# Designing a minibinder for an HPr domain surface

A patch that mixes oily side chains with hydroxyl groups and exposed backbone poses a chemical problem: a binder has to cover the nonpolar parts while replacing the hydrogen bonds that the polar parts would otherwise make with water. Here the patch belongs to an HPr domain-containing protein from Mageeibacillus indolicus, and the binder is a 92-residue minibinder.

Target sequence: MKIGKILFKSTTDIVNFVHIVNRYPYRIDLVSGNYRVDGKSIMGIFSLPLSTAVQFEIYADDCTDLTQALQPFVVA

Starting binder: STALVNVLIDKKGTVFAKILAKEPLRLVIRAEKEGDRYKVTFRDLQRRAEYIDVEQQGETKRYPVINGVAIFTVKDSGLEYTGVTIRLHLKN

A model of the two together, with the target as the first chain:
Amino acid sequence: MKIGKILFKSTTDIVNFVHIVNRYPYRIDLVSGNYRVDGKSIMGIFSLPLSTAVQFEIYADDCTDLTQALQPFVVA
Amino acid sequence: STALVNVLIDKKGTVFAKILAKEPLRLVIRAEKEGDRYKVTFRDLQRRAEYIDVEQQGETKRYPVINGVAIFTVKDSGLEYTGVTIRLHLKN
Repeated sequence: MKIGKILFKSTTDIVNFVHIVNRYPYRIDLVSGNYRVDGKSIMGIFSLPLSTAVQFEIYADDCTDLTQALQPFVVA
Repeated sequence: STALVNVLIDKKGTVFAKILAKEPLRLVIRAEKEGDRYKVTFRDLQRRAEYIDVEQQGETKRYPVINGVAIFTVKDSGLEYTGVTIRLHLKN
């Protein structure tokens, strides 16, 4: 399982993120406080605060292709 | 003071909006598809907004709110949803 942190700086970032994630077979969750949303669900992500960094969790042993594609959103 | 509105527009022109403000706002936001763009009508029912900043794809354009209304266009993303961020600049 790969873990990292991302920040959506705009609504455009949310749209682009979901488009990217849906091109890969891996399960990915976003976690904010006590809330967990499907990283492939735009309506789920849209419910999250825009300015708050969120944790991603990718349930795969090798997901380097996805983590590289997500670099524009990664903050730590 | 300012407030933020996150906007998604689907391919039918349905608007989904999330208002991030310290105080209640009453907004009506509609969109109509026009070619490769959406024509967006922003209405502030309380007439508290002086102008808005509309951000898409890292670009921001400023529009005056006249009689509670601003009309602008945004580019269709080509995806299932088009994302727009609106920042309201409110009267004191």

All structures and outcomes here come from computer prediction, and none is an experimental measurement.

In the starting model, the binder's strands present N6, L8, F16 and K18 to the target, and its loops add Q57, L79 and Y81. Binder residues G83, V84 and T85 form hydrogen bonds with the target's T11 and T12. Each mutant is made from the current lead, the best design so far, and compared with it. Its replacements carry forward only if it becomes the lead.

## Mutant 1

Q: What happens with Q to M at position 57 and Y to E at position 81?

A: Predicted affinity decreases sharply, and the starting design remains the lead. Binder Q57 rests against target T12 and hydrogen-bonds to it through the backbone, while binder Y81 covers target I42 and M43. The mutant has no reliable bound structure. Trading an aromatic ring for a charge beside those nonpolar residues is a plausible cause, though M57 may contribute.

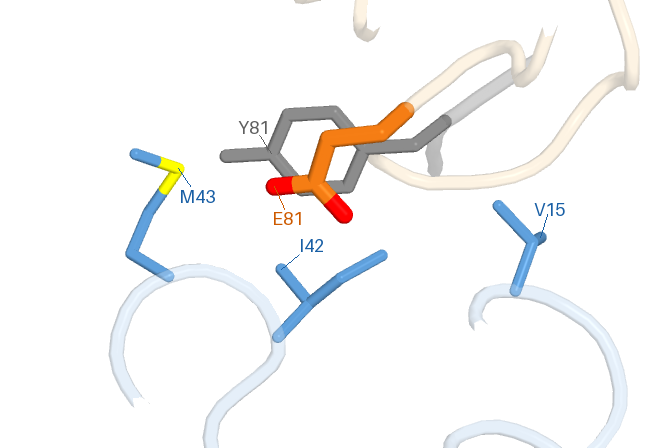
Y to E at binder position 81 near target V15, I42 and M43, with the old side chain in gray, the new one in orange and target residues in blue. Only one of the repeated predictions is pictured each time, with dashes for its possible hydrogen bonds; only those that persist from model to model count as bonds in the text.

## Mutant 2

Q: How does the binder fare with N to A at position 6 and E to K at position 32?

A: It is predicted to bind better, and both replacements enter the current lead. On the first strand, binder N6 hydrogen-bonds to target T11 and lies against F46 and L50; alanine keeps only the F46 contact. Binder K18 gains a hydrogen bond to the backbone of target F46. A small nonpolar side chain may let this region settle closer. Position 32 has no lasting target contact either way, but its share of the gain cannot be separated out.

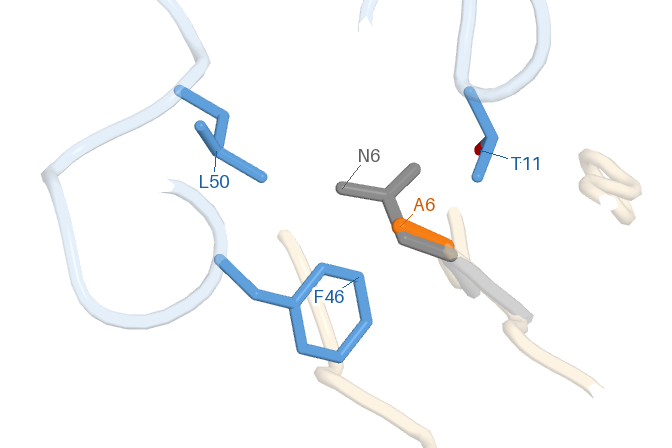
N to A at binder position 6, with target T11, F46 and L50.

## Mutant 3

Q: What follows from F to E at position 16 and E to R at position 55?

A: The pair is predicted to weaken binding greatly. On the binder's second strand, E16 still meets target M43, but a carboxylate is probably a poor substitute for a phenyl ring against methionine. Binder position 55 goes from grazing target S10 to grazing K9, which brings like charges together and may add to the cost.

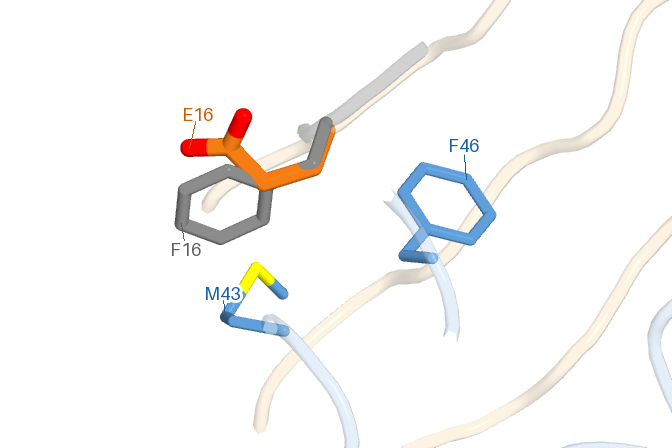
F to E at binder position 16, with target M43 and F46.

## Mutant 4

Q: What is the effect of L to Y at position 8 with F to V at position 16?

A: These replacements are predicted to destabilize the complex severely. Binder L8, on the first strand, nestles among target T11, I42 and F46, and binder F16 lies on M43. The mutant's placement is too uncertain to assign new contacts. Tyrosine may crowd the leucine's space, and valine may be too short to cover the methionine.

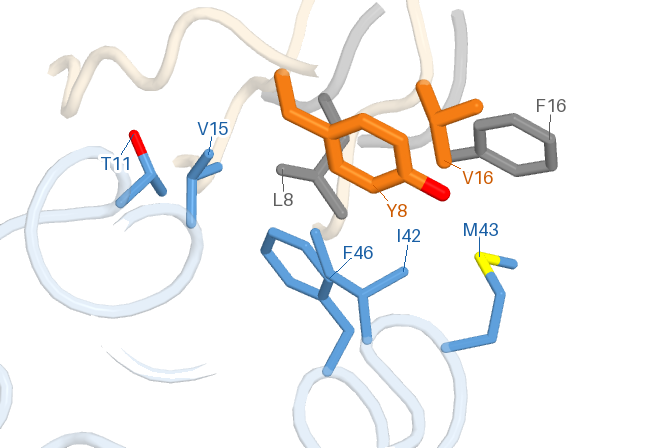
L to Y at binder position 8 and F to V at position 16, with target T11, V15, I42, M43 and F46.

## Mutant 5

Q: What about F to L at position 16 and Y to H at position 81?

A: This mutant is predicted to bind far worse, with no dependable docking arrangement. In the lead, both binder rings touch target M43, and Y81 also touches I42. Leucine lacks a flat aromatic face and histidine is smaller and more polar than tyrosine, so together they may strip cover from the same nonpolar patch.

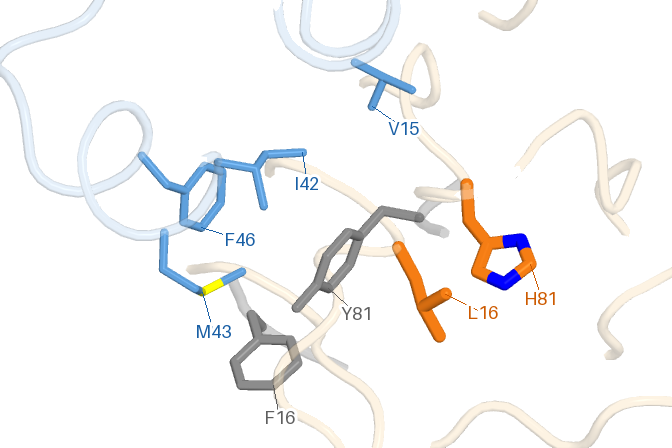
Y to H at binder position 81 and F to L at position 16, overlaid on the lead's pose, with target V15, I42, M43 and F46.

## Mutant 6

Q: How do L to E at position 8 and A to L at position 17 play out?

A: They are expected to reduce affinity drastically, and the binder no longer takes a well-defined position. Glutamate would put a charge where binder L8 meets target T11, I42 and F46, likely a costly place to shed water. Binder A17, on the second strand, only skims target F46, and a larger side chain there could also disturb the fit.

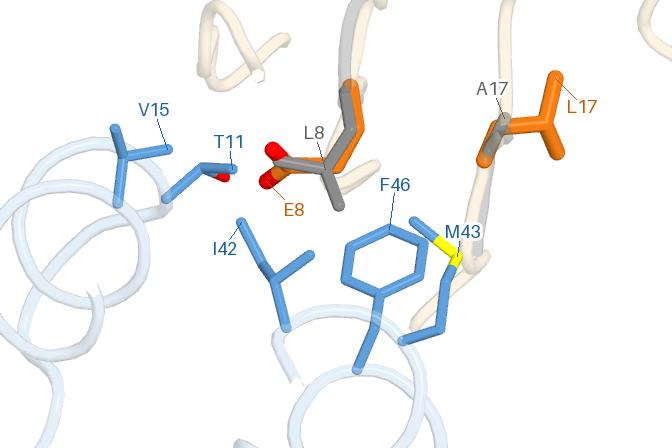
L to E at binder position 8 and A to L at position 17, overlaid on the lead's pose, with target T11, V15, I42, M43 and F46.

## Mutant 7

Q: Where do K to E at position 18 and L to Q at position 79 leave the design?

A: Predicted affinity decreases steeply, and no trustworthy complex emerges. Binder K18 lies along target F46 and hydrogen-bonds to the backbone of F46, S47 and L48, where a helix ends. Lysine can donate to backbone carbonyls there, whereas glutamate cannot. Binder L79 rests on target H19, so making it polar may cost something too.

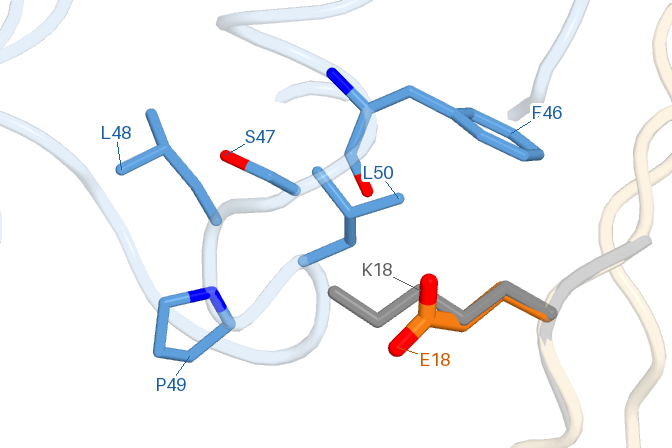
K to E at binder position 18, overlaid on the lead's pose, with target F46, S47, L48, P49 and L50.

## Mutant 8

Q: What comes of K to P at position 33 and Q to D at position 56?

A: The pair is predicted to stabilize the complex, and this mutant becomes the current lead. Binder position 33, on the third strand, has no persistent target contact before or after. On the fifth strand, binder Q56 brushes target T12, and D56 gives up even that. The contacts do not explain the gain.

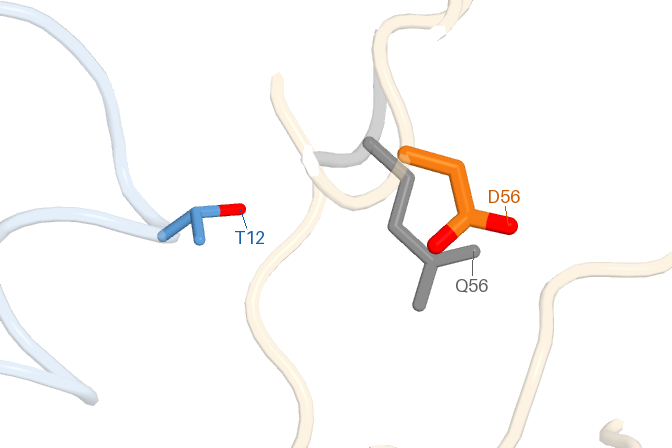
Q to D at binder position 56, with target T12.

## Mutant 9

Q: What results from L to F at position 8 and E to Q at position 55?

A: Binding is predicted to weaken greatly, and the bound arrangement becomes uncertain. Binder E55 only grazes target S10, so position 8 is the likelier cause. Phenylalanine is nonpolar like leucine, but its broad, rigid ring may not fit among target T11, I42 and F46.

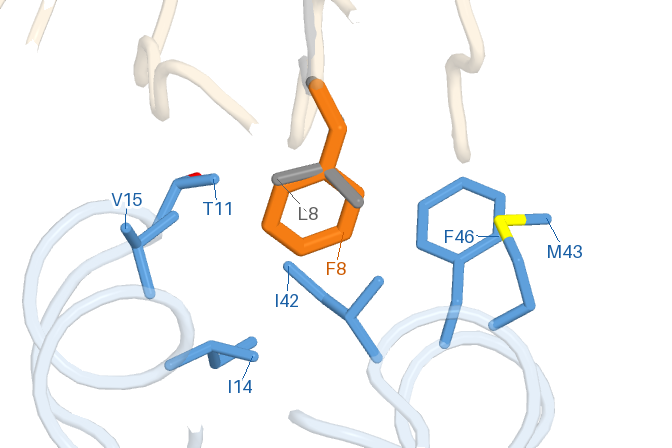
L to F at binder position 8, with target T11, I14, V15, I42, M43 and F46.

## Mutant 10

Q: How does the design respond to A to S at position 6 and E to D at position 55?

A: Predicted affinity is about the same, so the lead is retained. Binder S6 is small enough to keep alanine's contact with target F46. The faint contact of binder position 55 moves from target S10 to T12, and binder Q57 loses its backbone hydrogen bond to T12. These shifts may be minor, or may offset each other.

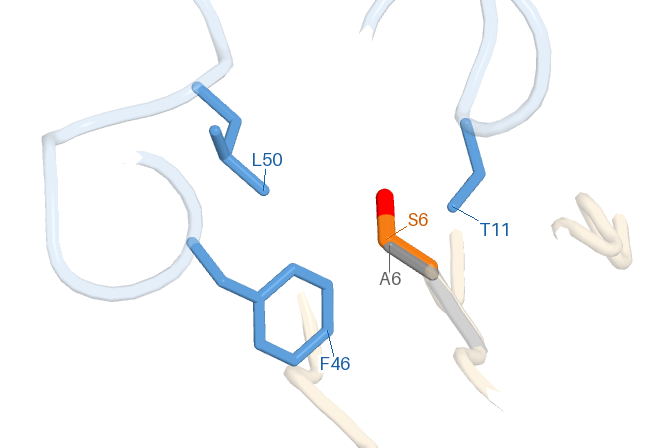
A to S at binder position 6, with target T11, F46 and L50.

## Mutant 11

Q: What do F to Y at position 16 and E to N at position 55 do?

A: Predicted binding is essentially unchanged, and neither is carried forward. Binder Y16 lies on target M43 as phenylalanine does, and binder N55 still skims target S10. Unlike the glutamate, valine and leucine tried at position 16, tyrosine keeps the aromatic ring, which suggests that the ring is what suits this methionine.

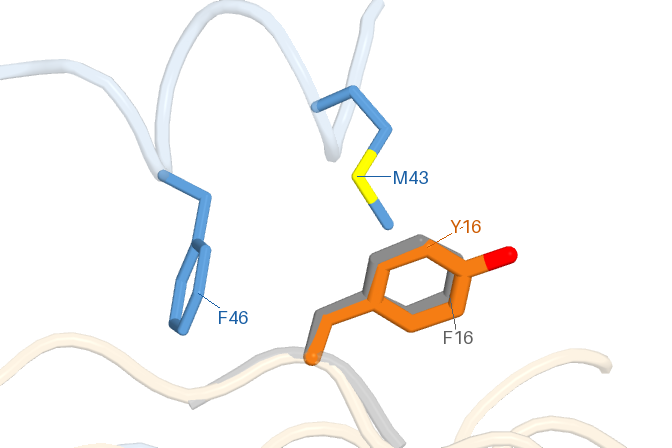
F to Y at binder position 16, with target M43 and F46.

## Mutant 12

Q: What is the outcome of Y to N at position 81 and T to L at position 82?

A: The mutant is predicted to bind much worse. Binder N81 still reaches target I42 but loses tyrosine's contact with M43. Binder position 82 makes only glancing contact with target V15, before and after. A short polar side chain leaving the methionine less covered is the more evident explanation.

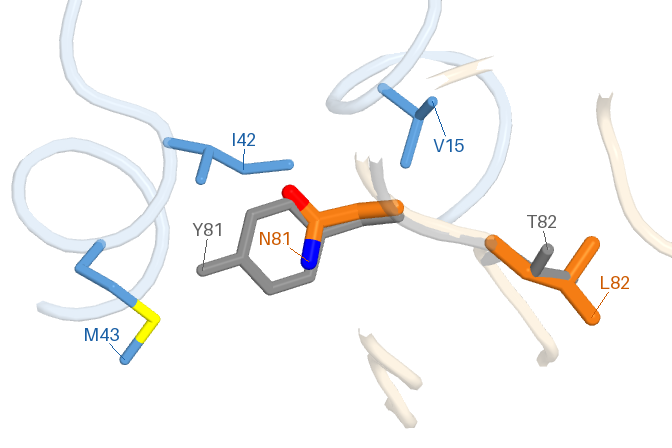
Y to N at binder position 81 and T to L at position 82, with target V15, I42 and M43.

## Mutant 13

Q: And K to E at position 18 together with Y to S at position 81?

A: This combination is predicted to destabilize the complex heavily and yields no credible bound model. Glutamate cannot supply binder K18's hydrogen bonds to the target backbone at F46, S47 and L48. Serine is probably too small to span target I42 and M43 as binder Y81 does. Either loss might suffice.

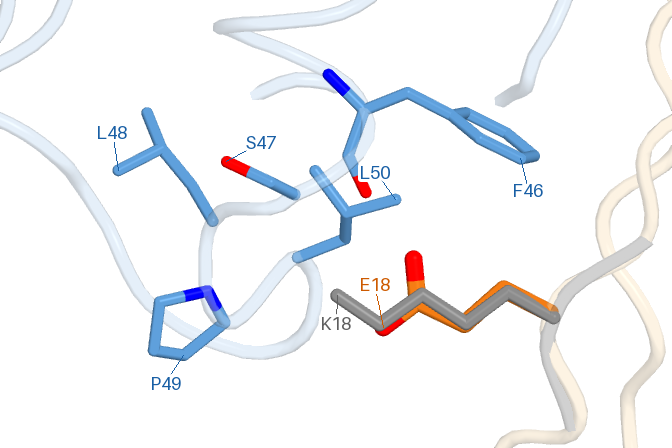
K to E at binder position 18, overlaid on the lead's pose, with target F46, S47, L48, P49 and L50.

## Mutant 14

Q: What happens when A to S at position 6 accompanies E to A at position 55?

A: Predicted affinity decreases. Binder S6 again touches target F46, while binder A55 drops the light contact with target S10. This design differs from mutant 10 only at position 55, so aspartate appears preferable to alanine there. A polar side chain may suit that spot, although such marginal contacts explain little.

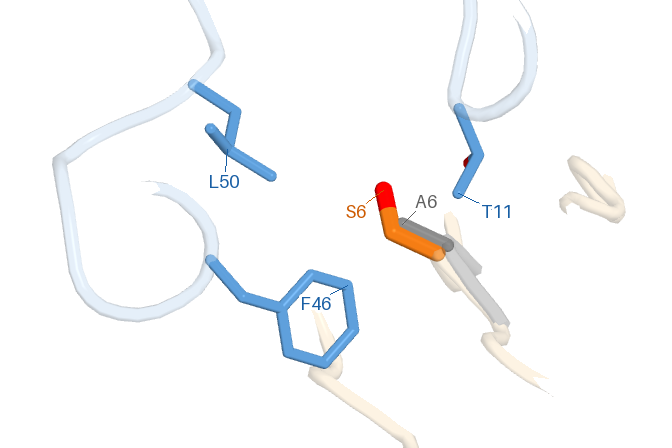
A to S at binder position 6, with target T11, F46 and L50.

## Mutant 15

Q: How do V to N at position 7 and L to I at position 79 affect the complex?

A: They are expected to reduce affinity by a wide margin, leaving the binder's placement unresolved. In the current lead, binder L79 rests on target V15 and H19, and binder V7 lightly touches target T11 and F46. Isoleucine branches nearer the backbone and may fit differently. Asparagine favors strands less than valine does and could unsettle the one carrying binder L8.

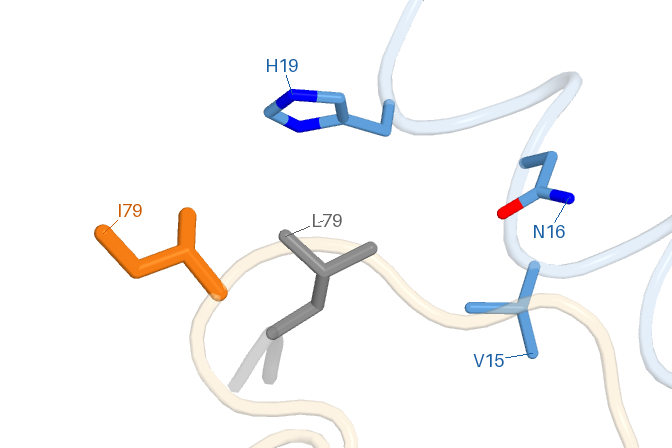
L to I at binder position 79, overlaid on the lead's pose, with target V15, N16 and H19.

## Mutant 16

Q: What follows L to S at position 8 and A to V at position 17?

A: The design is predicted to bind far worse, and its contacts cannot be read reliably. Serine would leave much of binder L8's space among target T11, I42 and F46 unfilled. Valine also adds bulk where binder A17 just brushes target F46, so the cause may be shared.

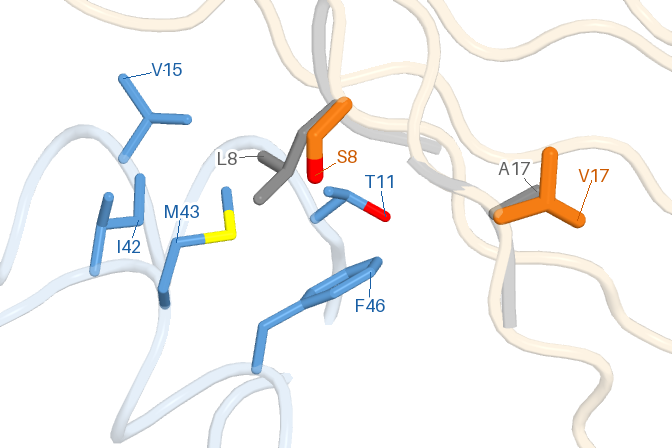
L to S at binder position 8 and A to V at position 17, overlaid on the lead's pose, with target T11, V15, I42, M43 and F46.

## Mutant 17

Q: What is the effect of I to T at position 19 and E to D at position 55?

A: The pair is expected to enhance affinity, and both join the current lead. Binder position 19, on the second strand, makes no consistent target contact with either side chain. Binder D55 no longer grazes target S10, and binder Q57 loses its backbone hydrogen bond to target T12, as in mutant 10. That bond seems dispensable, but the contacts offer no reason for the gain.

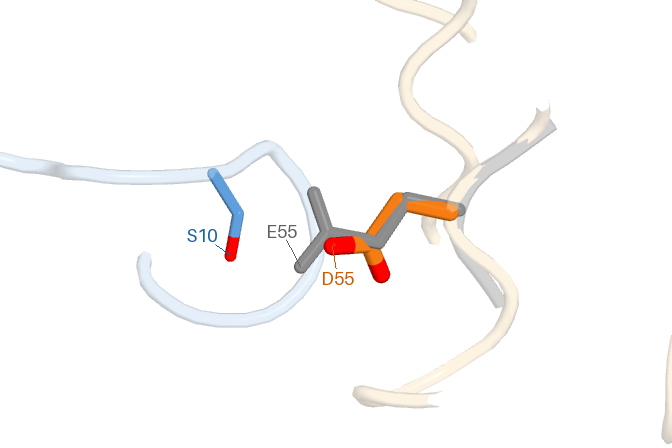
E to D at binder position 55, with target S10.

## Mutant 18

Q: How does the binder do with V to E at position 7 and L to V at position 8?

A: Predicted affinity decreases dramatically, with no convincing bound structure. Valine is shorter than binder L8 and may not reach as well between target T11, I42 and F46. Glutamate meanwhile adds a charge where binder V7 skims target T11 and F46. Both alter the same strand, and their effects cannot be told apart.

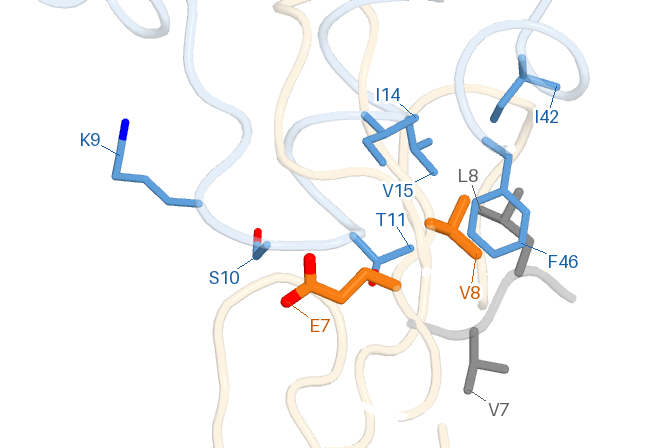
L to V at binder position 8 and V to E at position 7, overlaid on the lead's pose, with target K9, S10, T11, I14, V15, I42 and F46.

## Mutant 19

Q: What comes of Y to W at position 81 and V to S at position 84?

A: These replacements are predicted to weaken binding, and the lead is kept. Binder W81 retains target I42 and M43 and also reaches V15, while binder S84 preserves the backbone hydrogen bond to target T11. The contacts alone do not account for the decline. The larger ring may fit awkwardly, or serine may support its strand less well than valine.

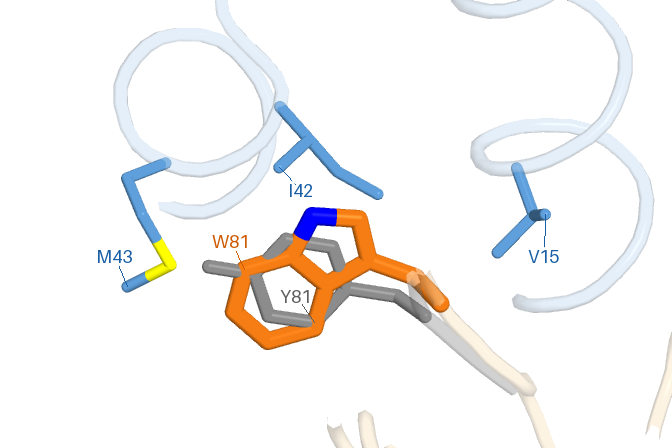
Y to W at binder position 81, with target V15, I42 and M43.

## The final design

The best design overall is mutant 17, which is predicted to bind far better than the start and has a confidently modelled interface. It carries N to A at position 6, I to T at position 19, E to K at position 32, K to P at position 33, E to D at position 55 and Q to D at position 56.

Final binder: STALVAVLIDKKGTVFAKTLAKEPLRLVIRAKPEGDRYKVTFRDLQRRAEYIDVDDQGETKRYPVINGVAIFTVKDSGLEYTGVTIRLHLKN

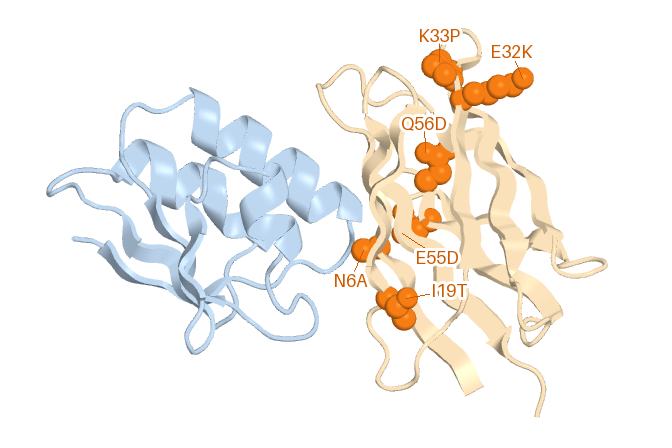
The whole final complex, with the target in pale blue, the binder in pale orange and the side chains that differ from the start as orange spheres.

## What this target wants

Because replacements came in pairs, preferences at single positions are inferences. The predictions favor leucine at binder position 8, among target T11, I42 and F46, and a small residue at position 6 against F46. They favor aromatic cover for target M43, from phenylalanine or tyrosine at binder position 16 and tyrosine at position 81, which also meets I42. Binder L79 and L20 flank the site, on target H19 and L50 respectively.

On the polar side, they favor lysine at binder position 18, donating hydrogen bonds to the target backbone from F46 to L48, and an intact strand at binder positions 83 to 85, bonded to target T11 and T12.

The changes to avoid, by these predictions, are resizing binder L8, placing charges against the target's nonpolar patch, shrinking the rings at binder positions 16 and 81, and reversing the charge of binder K18. The predicted gains come with all those residues left in place, through replacements at the rim of the interface or away from it.